Biochemist: The site on LptC, a periplasmic protein of lipopolysaccharide export, mixes aromatic rings on beta strands with charged and polar side chains. How does a nanobody cover the greasy parts without stranding the polar groups away from water?

The target sequence is: MIYDRKKPPYWAFEKGIYLEKFDSLFHTEASIKADTAYYYNKKELWKLIGNVHIQNLKGEKFDTELLYWDQNKKRVYSDQRVRIEQPDQIIYAIGFESNEQLTKYRFFKTEGIFYVDEDSVTPSDTLKTDSIK

The starting nanobody is: QVQLVEYGGGSVQAGGYLRLSCVASGSFIRILLMGWYRQAPGKERELVASIDINGNTDYADSVKGRFTISRDNAKNTVYLQMNSLKPEDTAVYYCAALVLRYGVKEYWGQGTQVTVSS

In silico complex, binder last:
Amino acid sequence: MIYDRKKPPYWAFEKGIYLEKFDSLFHTEASIKADTAYYYNKKELWKLIGNVHIQNLKGEKFDTELLYWDQNKKRVYSDQRVRIEQPDQIIYAIGFESNEQLTKYRFFKTEGIFYVDEDSVTPSDTLKTDSIK
Amino acid sequence: QVQLVEYGGGSVQAGGYLRLSCVASGSFIRILLMGWYRQAPGKERELVASIDINGNTDYADSVKGRFTISRDNAKNTVYLQMNSLKPEDTAVYYCAALVLRYGVKEYWGQGTQVTVSS
Repeated sequence: MIYDRKKPPYWAFEKGIYLEKFDSLFHTEASIKADTAYYYNKKELWKLIGNVHIQNLKGEKFDTELLYWDQNKKRVYSDQRVRIEQPDQIIYAIGFESNEQLTKYRFFKTEGIFYVDEDSVTPSDTLKTDSIK
Repeated sequence: QVQLVEYGGGSVQAGGYLRLSCVASGSFIRILLMGWYRQAPGKERELVASIDINGNTDYADSVKGRFTISRDNAKNTVYLQMNSLKPEDTAVYYCAALVLRYGVKEYWGQGTQVTVSS
């Protein structure tokens, strides 16, 4: 019987990670990728580093350089700059936190919101409408 | 419930070869990474080789060029081809996996002894 307290403190994906169609964490039709990932098994914590791209089930796309997923607290967060692409707008912020599905999130410091311009079927009284509901 | 079972350990003369296999069984959704670690008496357990869900491999420097990891996804099995074995490769070899179910969990086999005689 081998003495077991020398298990590795983390698992590394030094050549990156790419996962699609998560079931319990990100439902099917979601994806995640990063240049490097670490899973800290005792903390049950993921650290994703470099060109982090995540698409949630609503089709929203999250881009950042550093992201944490804490399985114990069931939270996803970053303290770095994040870009979030929604159907009608793009949000830039520094820092965010979210549920594990990335469907309920808030920003720590919003830097800007850029609306996607759509020309069709705009109500006649408001020619400057940047988004369609 | 995930279970990992190692096969293929044993004794061999230096310069010889062995092939280990690890079969994963049980109820699981995805295996994110499978691989081999080894532990000699009095030493810490160290990575030997791993292969992830995307097919990326990683090897310890001490085994590069001598060991090859491969997988058969249909059988949930990973293999370690160990060539040009040295006495320094003597250890208990453990199969390990990160598995996605309702979160990510690590699983370990019971280990198989590899002994390389001078």

Structural biologist: Every structure and binding outcome we discuss is a computational prediction rather than a measurement. Numbering runs sequentially along each chain, not by an antibody scheme. Each mutant is built on, and compared with, the best design so far, the template.

Biochemist: In the binder, R30 of CDR1 and N54 of CDR2 hydrogen-bond to the target's backbone at E20 and Y18, respectively. True or false: R30G with N54K makes a weaker binder.

Structural biologist: True, it is predicted to be weaker, with no reliable placement on the target. Losing either hydrogen-bonding side chain could be responsible.

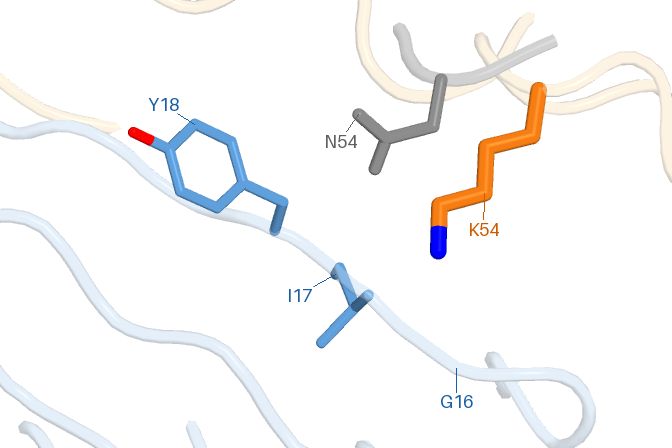
N54K near target G16, I17 and Y18, with the old side chain gray, the new one orange and target residues blue. Dashes in these pictures mark polar contacts in a single prediction; some don't hold up in repeat predictions, and the text doesn't count them.

Biochemist: I53 in CDR2 touches target L19, and A96 in CDR3 touches target W11. Does I53D with A96N weaken or strengthen the association?

Structural biologist: It weakens it in the model, leaving the binding geometry uncertain. Both mutations put polar groups against hydrophobic surfaces, where shedding water is probably costly.

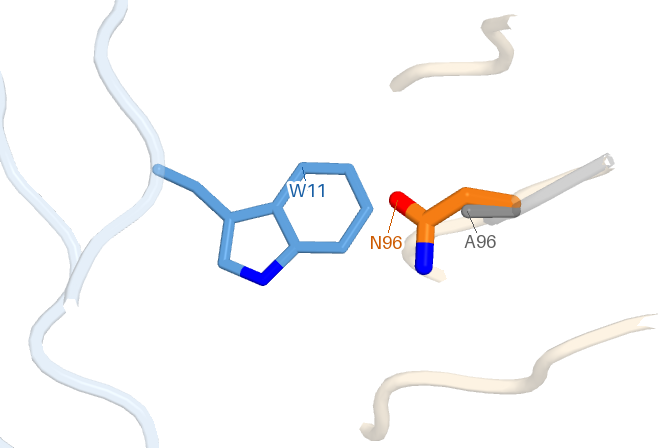
A96N beside target W11, with the mutant laid onto the template's pose.

Biochemist: D52 in CDR2 rests against target F13, while L98 in CDR3 meets target W11, F13 and Y39. Does D52S with L98E do anything to binding at all?

Structural biologist: Yes, predicted binding weakens greatly, and no dependable complex emerges. I suspect the charge placed among three aromatic rings, though D52S may contribute.

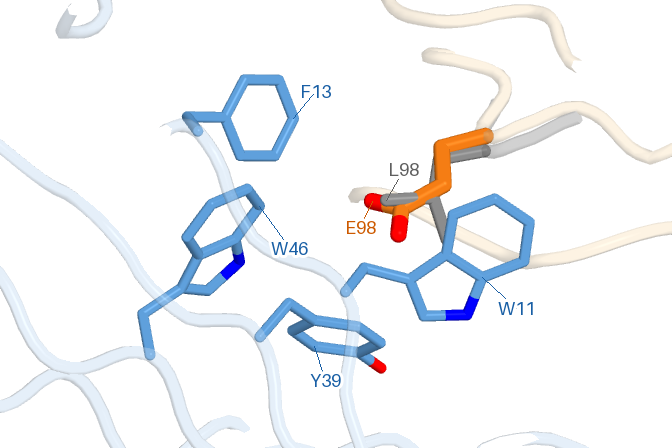
L98E among target W11, F13, Y39 and W46, superimposed on the template's pose.

Biochemist: Is the binder improved by I53V with N56D? These CDR2 positions touch target L19 and K15, respectively.

Structural biologist: It appears not; computed binding worsens. An aspartate near a lysine sounds attractive, but without a trustworthy arrangement there are no contacts to explain the result.

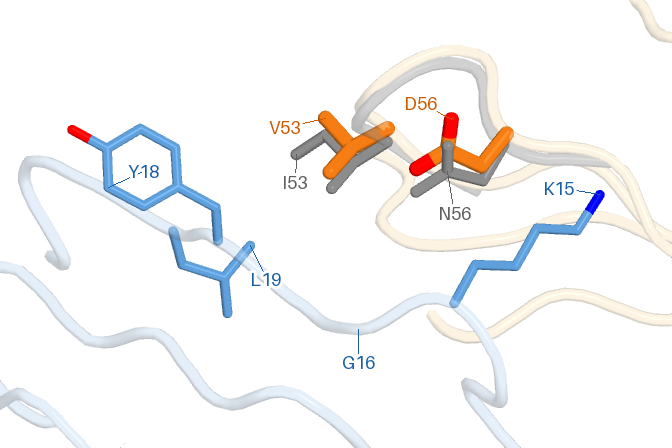
N56D and I53V near target K15, G16, Y18 and L19, overlaid on the template's pose.

Biochemist: V104 in CDR3 contacts target Y39, W46 and W69, and its backbone hydrogen-bonds to Y39 and Q71. True or false: V104T, with N56V beside target K15, weakens binding.

Structural biologist: False; predicted binding barely shifts, so the template stays. V56 still touches K15, and T104 keeps the backbone bonds, loses W69 and adds hydrogen bonds to target W46 and Q71. Elsewhere, binder I29 and Y102 gain contacts while R30, I53 and N54 lose some, so the changes may cancel.

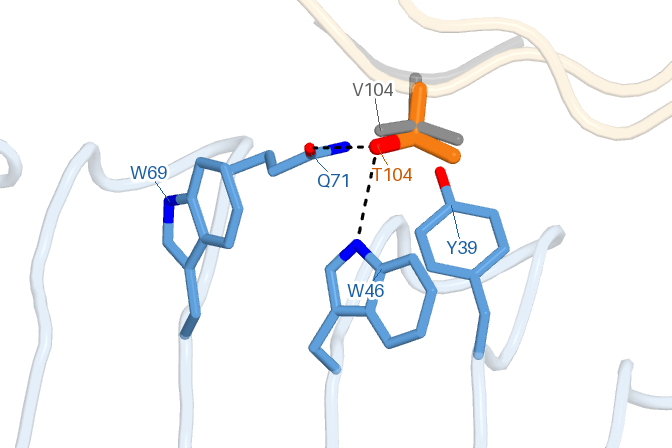
V104T with target Y39, W46, W69 and Q71.

Biochemist: In CDR3, A96 lies against target W11, while L100 has no steady partner. Does A96D with L100Y weaken or strengthen the association?

Structural biologist: It is predicted to weaken it severely, with no settled binding mode. As with A96N, a polar group beside W11 is a plausible cause, but neither mutation appears alone.

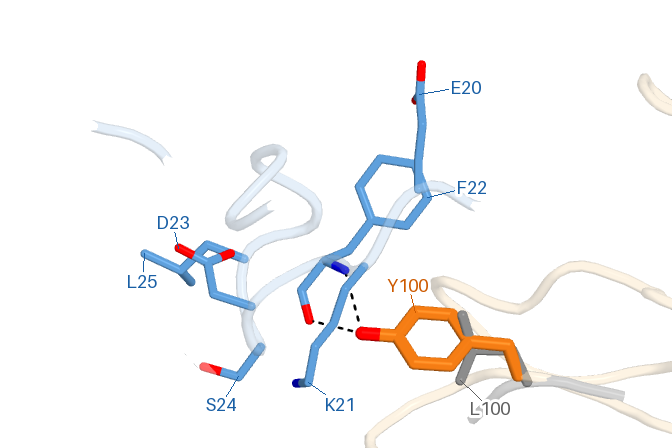
L100Y beside the target stretch from E20 to L25.

Biochemist: Also in CDR3, A97 only grazes target W11, and Y102 makes no lasting contact. Does A97I with Y102N affect binding at all?

Structural biologist: Yes, modelled binding weakens, and the placement becomes unreliable. Such sparse original contacts don't explain why.

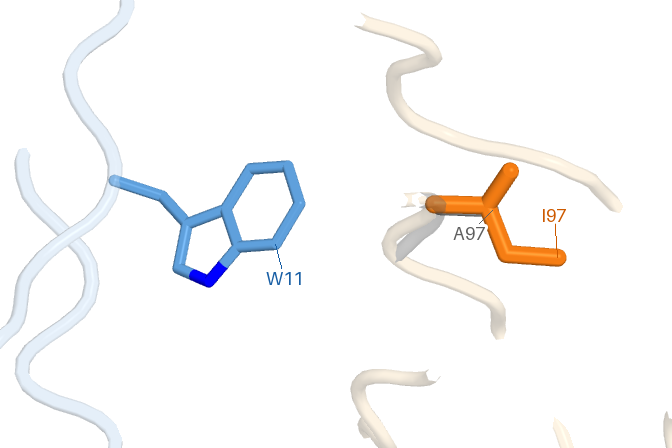
A97I next to target W11.

Biochemist: L33 in CDR1 sits against target W11 and F13, and binder N56 against target K15. Is the binder improved by L33F with N56W?

Structural biologist: It appears not; predicted binding is far worse, with no convincing fit. Either larger ring might crowd the target and hold the rest of the interface apart.

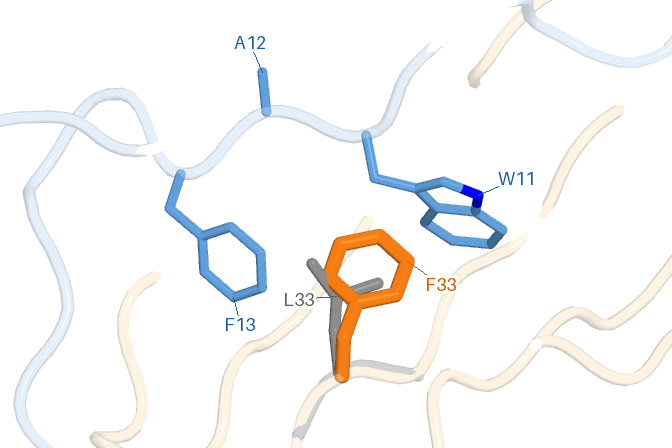
L33F against target W11, A12 and F13, laid onto the template's pose.

Biochemist: Take L33 again, on those same two rings, and CDR3's R101, which lacks a stable contact. True or false: L33A with R101S makes a weaker binder.

Structural biologist: False, it is predicted to bind more strongly, and it becomes the template. A33 still touches both rings, while S101 brushes target F22. The binder shifts: its I29 reaches target F22 and F26, and its R30 trades the backbone bond for a salt bridge with target E20, although its Y37 and I53 lose contact with target W11 and L19. A smaller residue at 33 may allow this reseating, but R101S could share the credit.

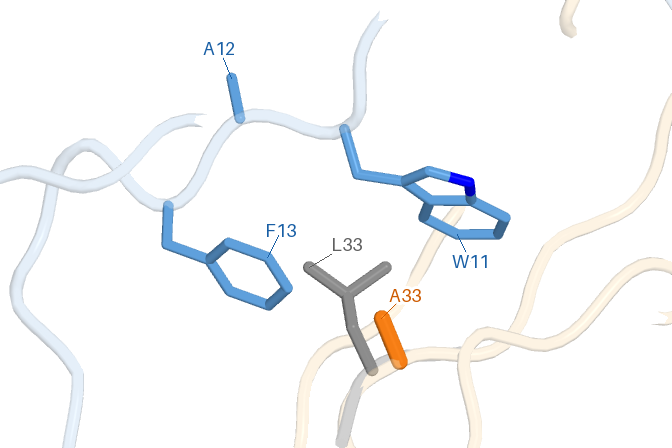
L33A with target W11, A12 and F13.

Biochemist: In this template, Y102 lies against target D23 and S24, and A96 still meets target W11. Does A96V with Y102T weaken or strengthen the association?

Structural biologist: It strengthens it in the prediction, and both mutations are carried forward. V96 stays on W11, perhaps covering it more fully. T102 hydrogen-bonds through its backbone to target K21, and both it and binder S101 touch target F26, which may anchor the CDR3 tip.

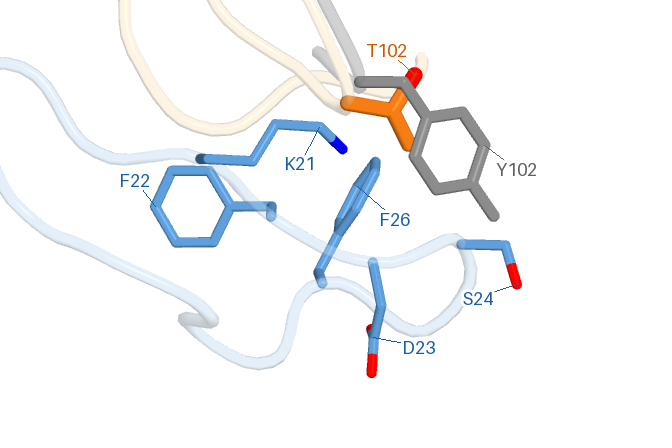
Y102T among target K21, F22, D23, S24 and F26.

Biochemist: Binder L100 now touches target F22, and T102 holds target K21 and F26. Does L100P with T102Y do anything to binding?

Structural biologist: Yes, computed binding weakens. P100 keeps F22, but the binder moves and Y102 returns to target D23 and S24. Binder S101 gains a backbone hydrogen bond with F22 while losing F26. Releasing F26 may be the cost, or proline may constrain the loop awkwardly.

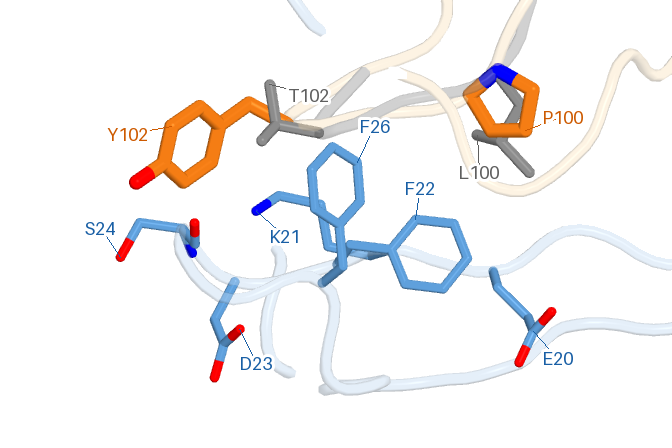
T102Y and L100P with target E20 through S24 and F26.

Biochemist: S27 and F28 in CDR1 only skim target F26. Is the binder improved by S27V with F28D?

Structural biologist: It appears not; expected binding falls sharply, and no clear docking remains. Those faint contacts don't account for it, though F28 might support the shape of CDR1.

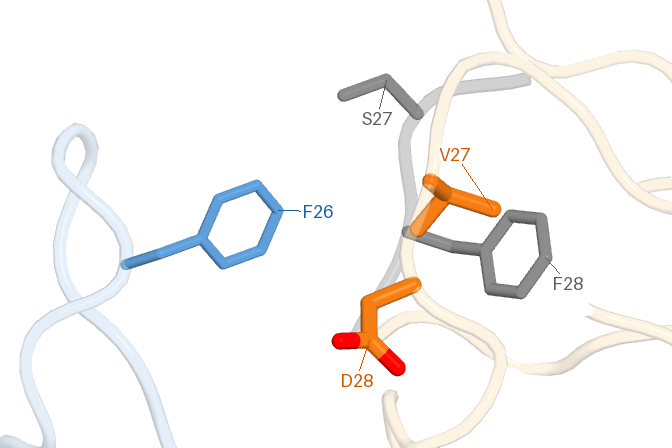
S27V and F28D near target F26.

Biochemist: Binder R30 forms its salt bridge with target E20, and L98 nestles among target W11, F13, Y39 and W46. True or false: R30N with L98W weakens binding.

Structural biologist: True, it is predicted to be far weaker, with no credible bound arrangement. Asparagine cannot make the salt bridge, and tryptophan probably overfills the space that leucine occupies.

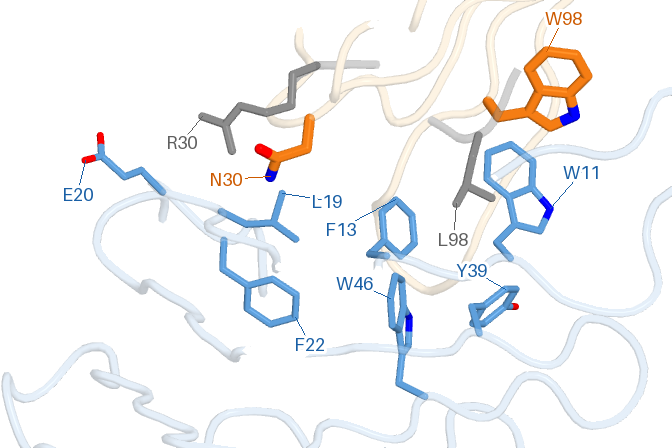
L98W and R30N with target W11, F13, E20, Y39 and W46.

Biochemist: In CDR3, L100 rests on target F22, and G103 hardly reaches target Q71. Does L100M with G103R weaken or strengthen the association?

Structural biologist: It strengthens it in the model, making this mutant the template. M100 spans target L19 and F22. R103 forms a salt bridge with target E44, lies along Q71 and hydrogen-bonds to N72. Both side chains reach additional partners, so either or both could supply the gain.

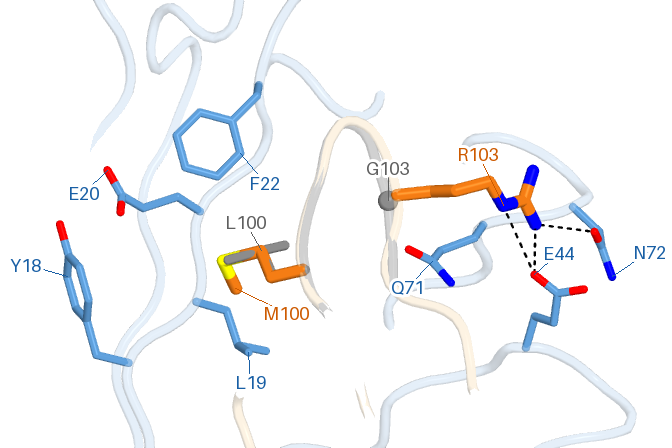
L100M and G103R with target L19, F22, E44, Q71 and N72.

Biochemist: V96 and E106 in CDR3 both touch target W11, and E106 hydrogen-bonds to it and to target N41. Does V96A with E106D change binding at all?

Structural biologist: Yes, predicted binding becomes much weaker. Both new residues still touch W11, but D106 keeps only the hydrogen bond to N41. The binder shifts, losing I29's aromatic contacts and R30's salt bridge. Shortening two side chains at W11 may tilt CDR1 away from the target.

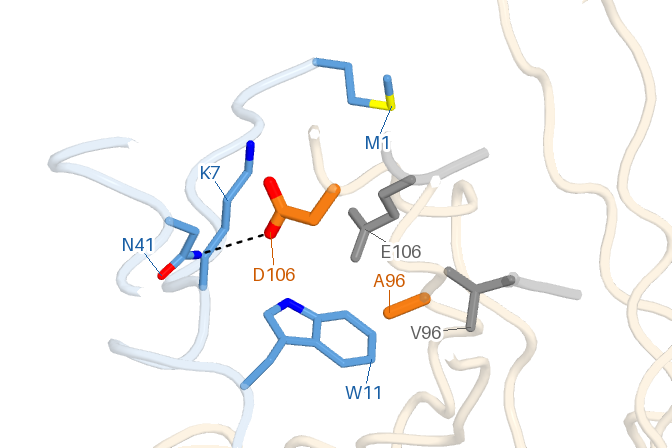
E106D and V96A with target M1, K7, W11 and N41.

Biochemist: In CDR1, I29 contacts target F22 and F26, while M34 just brushes target W11. Is the binder improved by I29W with M34H?

Structural biologist: It appears not; modelled binding worsens greatly. The binder repositions, with W29 against target K21 and H34 scarcely meeting target M1 and W11. Binder R30 loses its salt bridge, and M100 loses target L19 and F22 while gaining W69. Tryptophan may be too bulky here, although histidine could also disturb the nanobody's core.

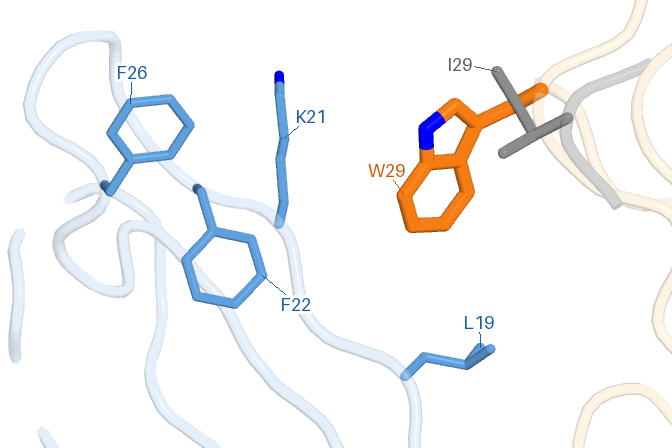
I29W near target L19, K21, F22 and F26.

Biochemist: Which design comes out best overall?

Structural biologist: The one carrying L33A, A96V, L100M, R101S, Y102T and G103R. It is predicted to bind far better than the start, with a confidently modelled interface.

Its sequence is: QVQLVEYGGGSVQAGGYLRLSCVASGSFIRILAMGWYRQAPGKERELVASIDINGNTDYADSVKGRFTISRDNAKNTVYLQMNSLKPEDTAVYYCVALVMSTRVKEYWGQGTQVTVSS

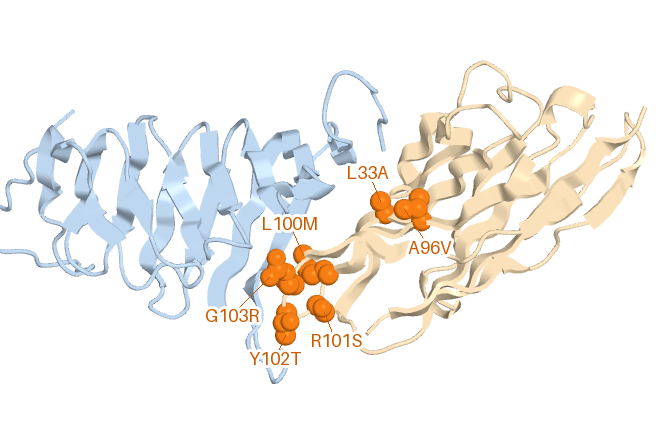
The whole final complex, with the target pale blue, the binder pale orange and side chains that differ from the start as orange spheres.

Biochemist: So what does this target want from a binder?

Structural biologist: The predictions favor modestly sized aliphatic side chains against its aromatic strands. Binder L32, A33, V96, L98 and V104 together cover target W11, F13, Y39 and W46, with threonine apparently tolerated at 104. Binder I29 and M100 cover the patch of target L19, F22 and F26, where the small polar S101 and T102 also meet F26.

Around that core, they favor long charged side chains that reach specific partners: binder R30 to target E20, binder R103 to target E44, and binder E106 to target W11 and N41. Backbone hydrogen bonds from binder positions 102 and 104 help place CDR3.

They disfavor mutants with large rings at binder positions 29, 33 or 98, polar groups at 96 or 98, or shorter side chains at 30 or 106. Because the mutations all come in pairs, each single-position preference remains an inference.